User: The target is the transcriptional repressor DicA, from Eubacteriales.

Target sequence: MVVDTFKLGNRLRELRENIHATQQELAEALEVSHSYYSRLEEGRRGMTLKTLYRLVDYYDTDANTILDIPKKEERKRGR

Starting antibody Fv, with heavy (HC) and light (LC) chains each numbered sequentially: VH: EVQLQQSGTVLARPGASVKMSCEASGYDYRFYAIHWVKQRPGQGLEWIGAIDTYKGRASYIQKFKGKAKLTAVTSTTSVYMELSSLTNEDSAVYYCTLFAFDQYSSYWGQGTLVTVSA VL: EIVLTQSPVTLSVTPGDSVSLSCRASRDVDNYLHWFQQTSHESPRLLIKYASTLASGIPSRFSGSGSGTDFTLSINSVETEDFGMYFCQQSSFGTLTFGGGTKLEIK

The two are predicted to dock like this:
Amino acid sequence: MVVDTFKLGNRLRELRENIHATQQELAEALEVSHSYYSRLEEGRRGMTLKTLYRLVDYYDTDANTILDIPKKEERKRGR
Amino acid sequence: EVQLQQSGTVLARPGASVKMSCEASGYDYRFYAIHWVKQRPGQGLEWIGAIDTYKGRASYIQKFKGKAKLTAVTSTTSVYMELSSLTNEDSAVYYCTLFAFDQYSSYWGQGTLVTVSA
Amino acid sequence: EIVLTQSPVTLSVTPGDSVSLSCRASRDVDNYLHWFQQTSHESPRLLIKYASTLASGIPSRFSGSGSGTDFTLSINSVETEDFGMYFCQQSSFGTLTFGGGTKLEIK
């Protein structure tokens, strides 16, 4: 499986905009610069495992939700 | 299915306050904020603000700071908007809405009509 | 604060015509621009997210393009259910702003 940083970046943007949070709020929660976070959403920078763990904590969810990789049963339903 | 049910029509006098409700269901409130939008008769849409009931965060466009107040019962899908110091310019339909960009969708309540008259 | 200017204000067409609606932002909003439709006296619905991605259930005759400050909504072969109001909305900078709208009406 090849990591698509643009697809991942779009996913991060949608998660953030769904709750009407700013990029600055996300950057502060992830303890990174605004510029670093902005580049994650643009797909210009790959996500680290540390960042993934912090996103899981920030959104109070699981890695599948952050990465937009549905569980095997959910993938059969056509998500 | 996502549903947004709004409280009924309000008739009010200038200078009064009104509080309206939006009962949202069928979604995980952890992942979606509720937005409020004003539409005066025959006019366009104006964004008022949004509330994230899970993180306890509300935000407003500058024009509506001090005019509108968004509140909710903690960790619920019940959201309220209070408009204060009403004038004729506050006469409008007010929508609550949820933008679900990850679902390629938006969900809107039916609107609450507020009429302010002397 | 970001101003979105939509043009034309009113567009009169016959079903079957193809049309383009313009939205211009006063500041660069990247692709954080969305389009909504409001027909009759109903609530608005999402047509296009992030400049060019169709919303769920929206027919392929709708398309969007642009980035930065200049955006276009295109309707290929207008159908009778398409008449109504069209609004652009930006989601940059921590606030949302709508354009003034374009009314699509039958000639």

All structures and binding outcomes here are computed predictions, not measurements.

What does LC Y50Q do?

Model: Predicted binding is sharply reduced. LC Y50, in CDR-L2, lies against target R13 and E17 and hydrogen-bonds to E17. The mutant cannot be placed reliably. Glutamine can still hydrogen-bond, so the loss may lie in the ring's broad surface.

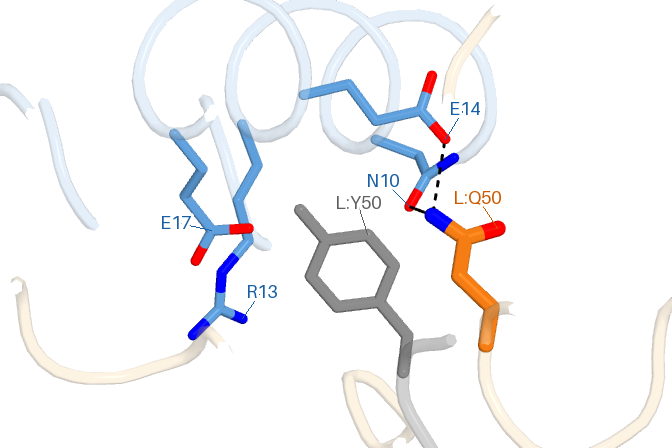
LC Y50Q near target R13, E14 and E17, with the old side chain gray, the new one orange and target residues blue. In every panel, a dashed line is a polar contact in that particular model; a bond that most other predictions lack is treated as absent in the text.

User: What about HC F101V + LC Y50W?

Model: This mutant scores far below the starting design. HC F101, in CDR-H3, rests on target E14 and E17, and its backbone bonds to N18. One side chain shrinks and the other grows beside E17, but without a dependable pose neither can be blamed.

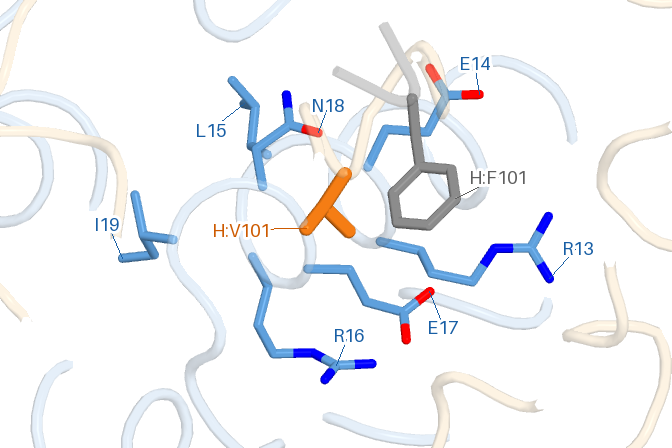
HC F101V overlaid on the starting pose, near target E14, E17 and N18.

User: And LC Y32R?

Model: It is a better predicted binder and becomes the template for the next swaps. The CDR-L1 tyrosine leans on target R13 and E17 and hydrogen-bonds to E41. Arginine keeps the R13 contact and forms a salt bridge with E17. That pairing plausibly outweighs repulsion from target R13 and R16, along with the lost contacts of HC S59 to H20 and HC F101 to E17 and N18.

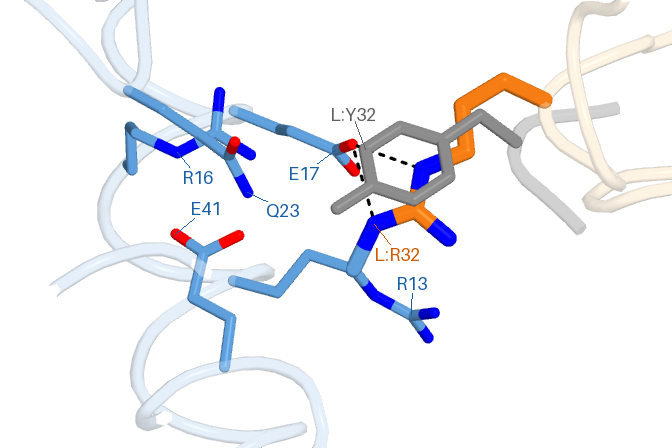
LC Y32R with target R13, R16, E17 and E41.

User: How does HC Y32E + R57Y + F99M + D102N fare?

Model: The modelled interface deteriorates badly, leaving no trustworthy pose. In the template, HC Y32, F99 and D102 all meet target N18, F99 only faintly. HC R57, in CDR-H2, bonds to the target I19 backbone and pairs with E25. Tyrosine cannot make that salt bridge, though any of these swaps could be responsible.

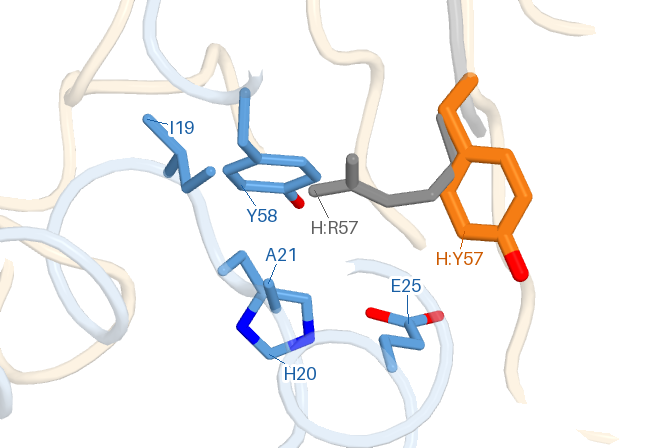
HC R57Y overlaid on the template pose, near target I19 and E25.

User: What happens with LC R32L?

Model: It scores far below the template, and its placement is uncertain. Leucine removes the repulsion from target R13 and R16, but also the salt bridge to E17. Unlike arginine or tyrosine, it has no polar group, which this charged patch seems to need.

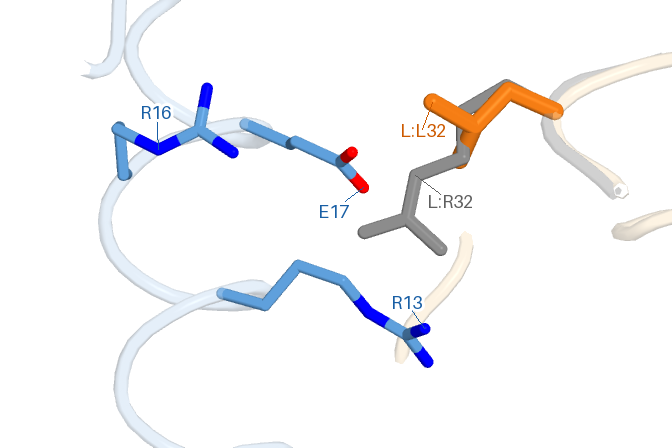
LC R32L overlaid on the template pose, near target R13, R16 and E17.

User: Does HC A33G matter?

Model: Yes, the mutant is a much poorer predicted binder, with no settled pose. HC A33, in CDR-H1, makes a backbone-to-backbone hydrogen bond with target N18 and nestles against I19. Glycine drops the methyl group and may loosen the backbone that makes this bond.

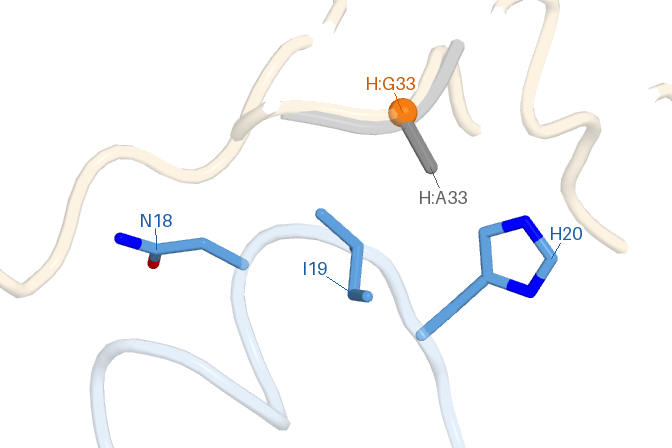
HC A33G with target N18, I19 and H20.

User: And HC R57V + LC Y50K?

Model: Predicted binding is greatly reduced, and no reliable pose emerges. Valine cannot reproduce the bonds from HC R57 to target I19 and E25. Lysine might pair with target E17, as LC Y50 does by hydrogen bonding, but it adds positive charge near R13. The effects cannot be separated.

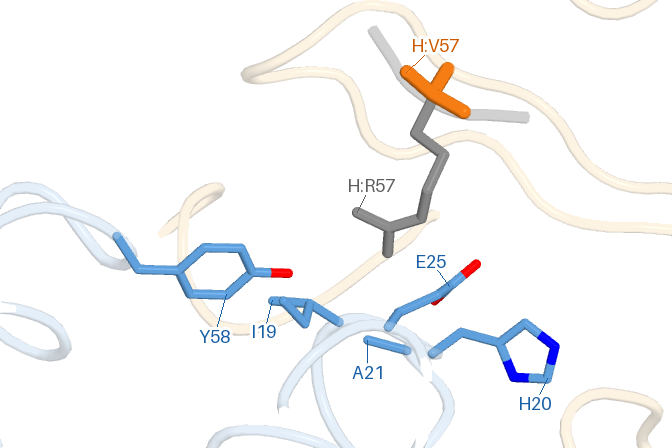
HC R57V overlaid on the template pose, near target I19 and E25.

User: What does HC S59R give?

Model: A far poorer predicted binder. The serine only grazes target H20, and the mutant has no credible pose, so contacts explain little. Arginine may simply be too large for this spot.

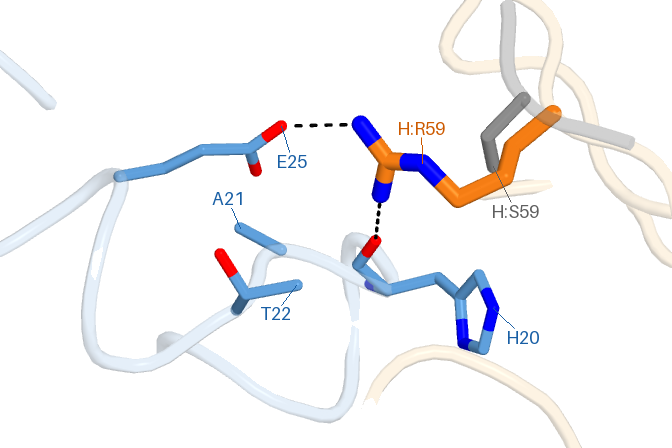
HC S59R with target H20, T22 and E25.

User: What about HC Y32S + D52F + K55Y + R57H?

Model: The mutant scores well below the template and cannot be positioned with confidence. HC Y32 covers target N18, HC D52 brushes I19, and HC K55 lies along Y58 and bonds to its backbone. Changing these along with HC R57 disturbs much of CDR-H2 at once, so no single cause stands out.

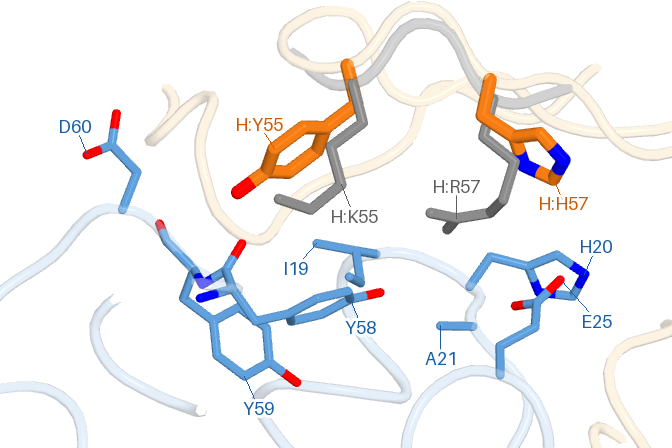
HC K55Y + R57H overlaid on the template pose, near target I19, E25 and Y58.

User: How about HC F31Y?

Model: The modelled interface deteriorates markedly. HC F31, in CDR-H1, sits against target L15, T61 and T65. Tyrosine keeps T61, hydrogen-bonding to it and to the D60 backbone, while HC R30 gains a salt bridge with D60. But the L15 and T65 contacts vanish, suggesting that nonpolar fit matters more here than added hydrogen bonds.

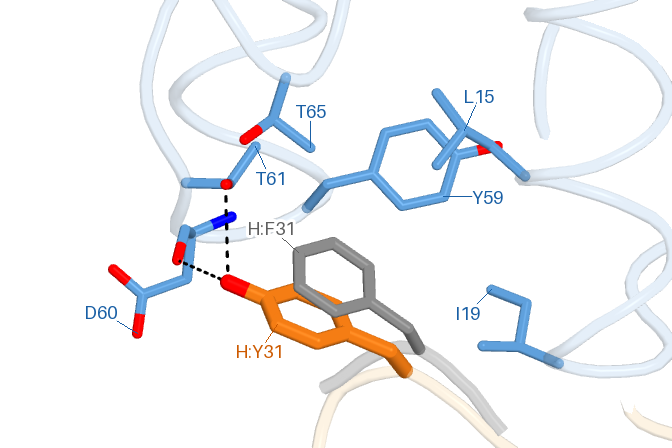
HC F31Y with target L15, D60, T61 and T65.

User: And HC Y54R + LC N31D?

Model: Predicted binding is reduced. HC Y54 lies on target D60 and hydrogen-bonds to it. The arginine instead turns to target Y58, taking over contacts that HC K55 loses. LC D31 upgrades a faint contact with target R13 to a salt bridge, which apparently does not make up for the CDR-H2 rearrangement.

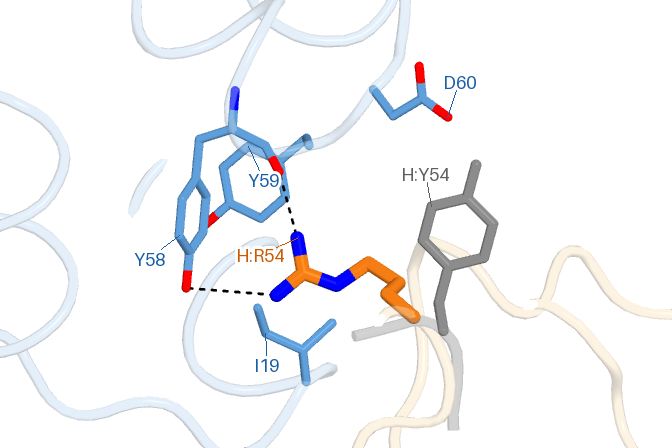
HC Y54R with target Y58, Y59 and D60.

User: What comes of HC F31L + Y54N + F99N + LC R32Y?

Model: It scores far below the template, without a dependable pose. The swaps remove rings beside target T61, D60 and N18, and give up the salt bridge from LC R32 to E17. Their individual effects are unknown.

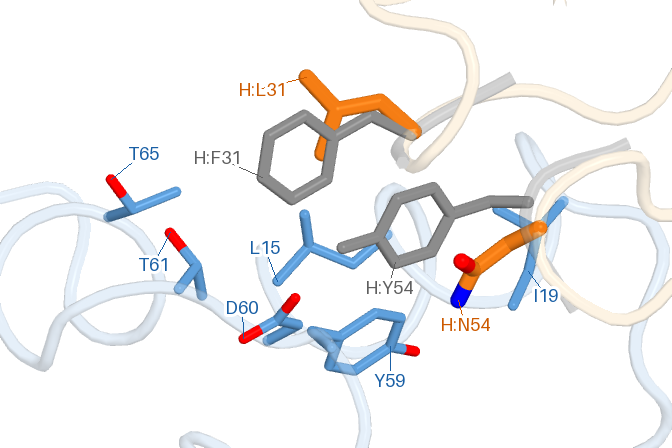
HC F31L + Y54N overlaid on the template pose, near target L15, D60 and T61.

User: What does HC F101V + LC Y50W do on the current template?

Model: Predicted binding is improved, and this mutant becomes the template. HC F101 only skims target N18 here, whereas valine contacts E17 and restores the backbone bond to N18. LC W50 settles against target R13, replacing the tyrosine's hydrogen bond to E17. This same pair scores far lower with LC Y32, so its predicted benefit depends on LC R32, perhaps because these residues share the surface around target E17.

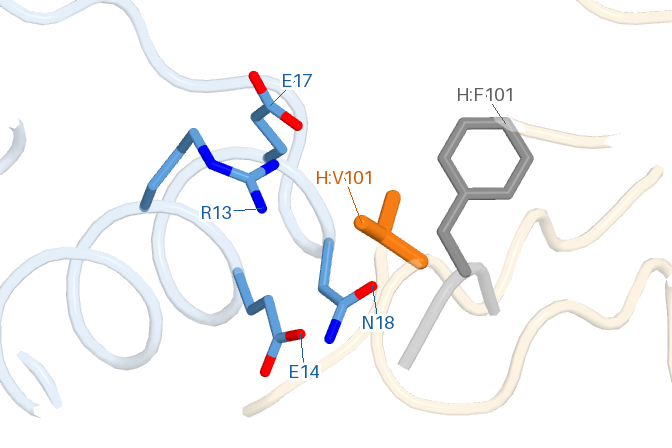
HC F101V with target E14, E17 and N18.

User: And HC F31L + D52N + Y104N + LC L96D?

Model: The modelled interface improves, making this the new template. HC L31 keeps target T61 and trades T65 for Y59. LC D96, in CDR-L3, retains leucine's contact with target H20 and adds a hydrogen bond, a natural pairing of carboxylate and histidine. HC position 52 still only brushes target I19, and HC 104 makes no lasting contact.

Elsewhere, HC R30 gains a salt bridge with target D60, and HC D102 gains one with R11 plus a backbone bond to N18. HC R57 loses target A21, and LC G94 its bond to H20. No one swap can take the credit.

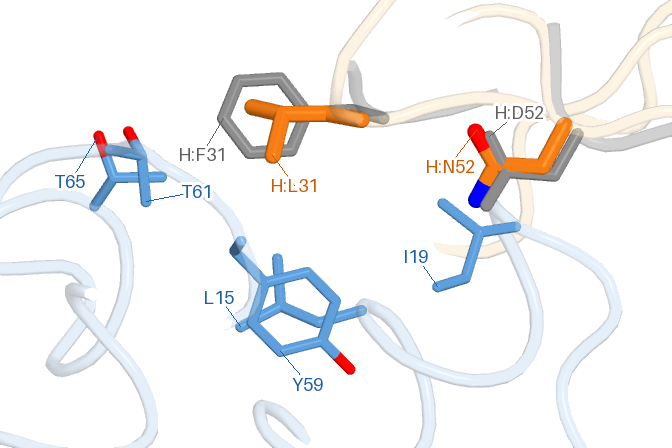
HC F31L + D52N with target I19, Y59, T61 and T65.

User: What about HC R30N + Y32W + N52G + LC G94A?

Model: This is a much poorer predicted binder. Asparagine gives up the salt bridge and backbone bond from HC R30 to target D60, and HC W32 only grazes N18, where tyrosine sits snugly. HC G52 and LC A94 touch the target lightly, like their predecessors. The pose shifts: HC L31 moves from target Y59 and T61 to I19 and Y58, and HC H35 leaves H20. Losing the D60 anchor may contribute.

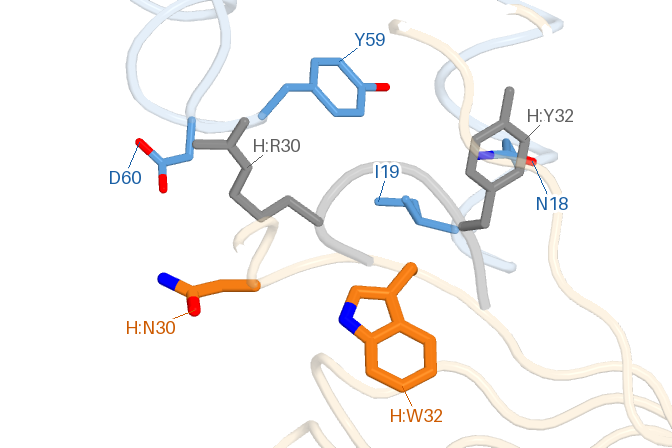
HC R30N + Y32W with target N18, I19 and D60.

User: And HC N52D + R57Y + D102S + LC D96P?

Model: Predicted binding is heavily reduced, and the pose is unresolved. The swaps remove side chains behind the salt bridges from HC R57 to target E25 and HC D102 to R11, and the hydrogen bond from LC D96 to H20. Any of those losses could matter.

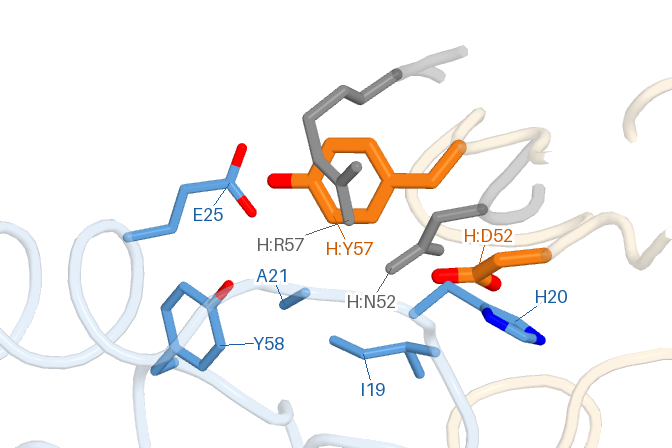
HC R57Y + N52D overlaid on the template pose, near target I19, H20 and E25.

User: Which design is best overall, and what does this target want?

Model: The best carries HC F31L + D52N + F101V + Y104N and LC Y32R + Y50W + L96D. It scores far above the start, with a confidently modelled interface.

Its sequence: VH: EVQLQQSGTVLARPGASVKMSCEASGYDYRLYAIHWVKQRPGQGLEWIGAINTYKGRASYIQKFKGKAKLTAVTSTTSVYMELSSLTNEDSAVYYCTLFAVDQNSSYWGQGTLVTVSA VL: EIVLTQSPVTLSVTPGDSVSLSCRASRDVDNRLHWFQQTSHESPRLLIKWASTLASGIPSRFSGSGSGTDFTLSINSVETEDFGMYFCQQSSFGTDTFGGGTKLEIK

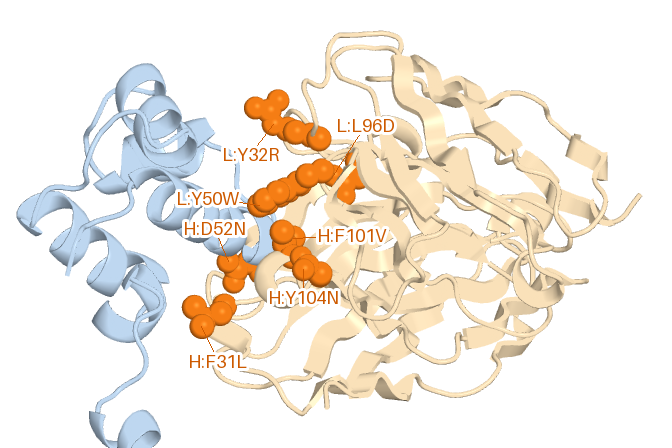
The whole complex, target pale blue and binder pale orange, with side chains that differ from the start as orange spheres.

The predictions favor a close grip on target E17 through H20. HC A33 and V101 bond to N18 through their backbones, with HC Y32 and D102 alongside. HC H35, W47, A50 and S59 surround H20 together with LC D96.

Around target R13, E14 and E17, they favor an aromatic at LC 50, specifically tryptophan when paired with HC V101 and LC R32. That arginine's salt bridge to E17 is absent from the final model, so its role there is less clear.

At target Y58 through T61, they favor nonpolar HC L31, with HC Y54 on D60 and HC K55 on Y58. Salt bridges join HC R30 to D60, HC R57 to E25, HC D102 to R11 and LC K49 to E14. Every mutant replacing HC R57 scores far lower, though always with other swaps present.

The clearest things to avoid are glycine at HC 33, tyrosine at HC 31, arginine at HC 59, leucine at LC 32 and glutamine at LC 50, each of which alone sharply reduces predicted binding.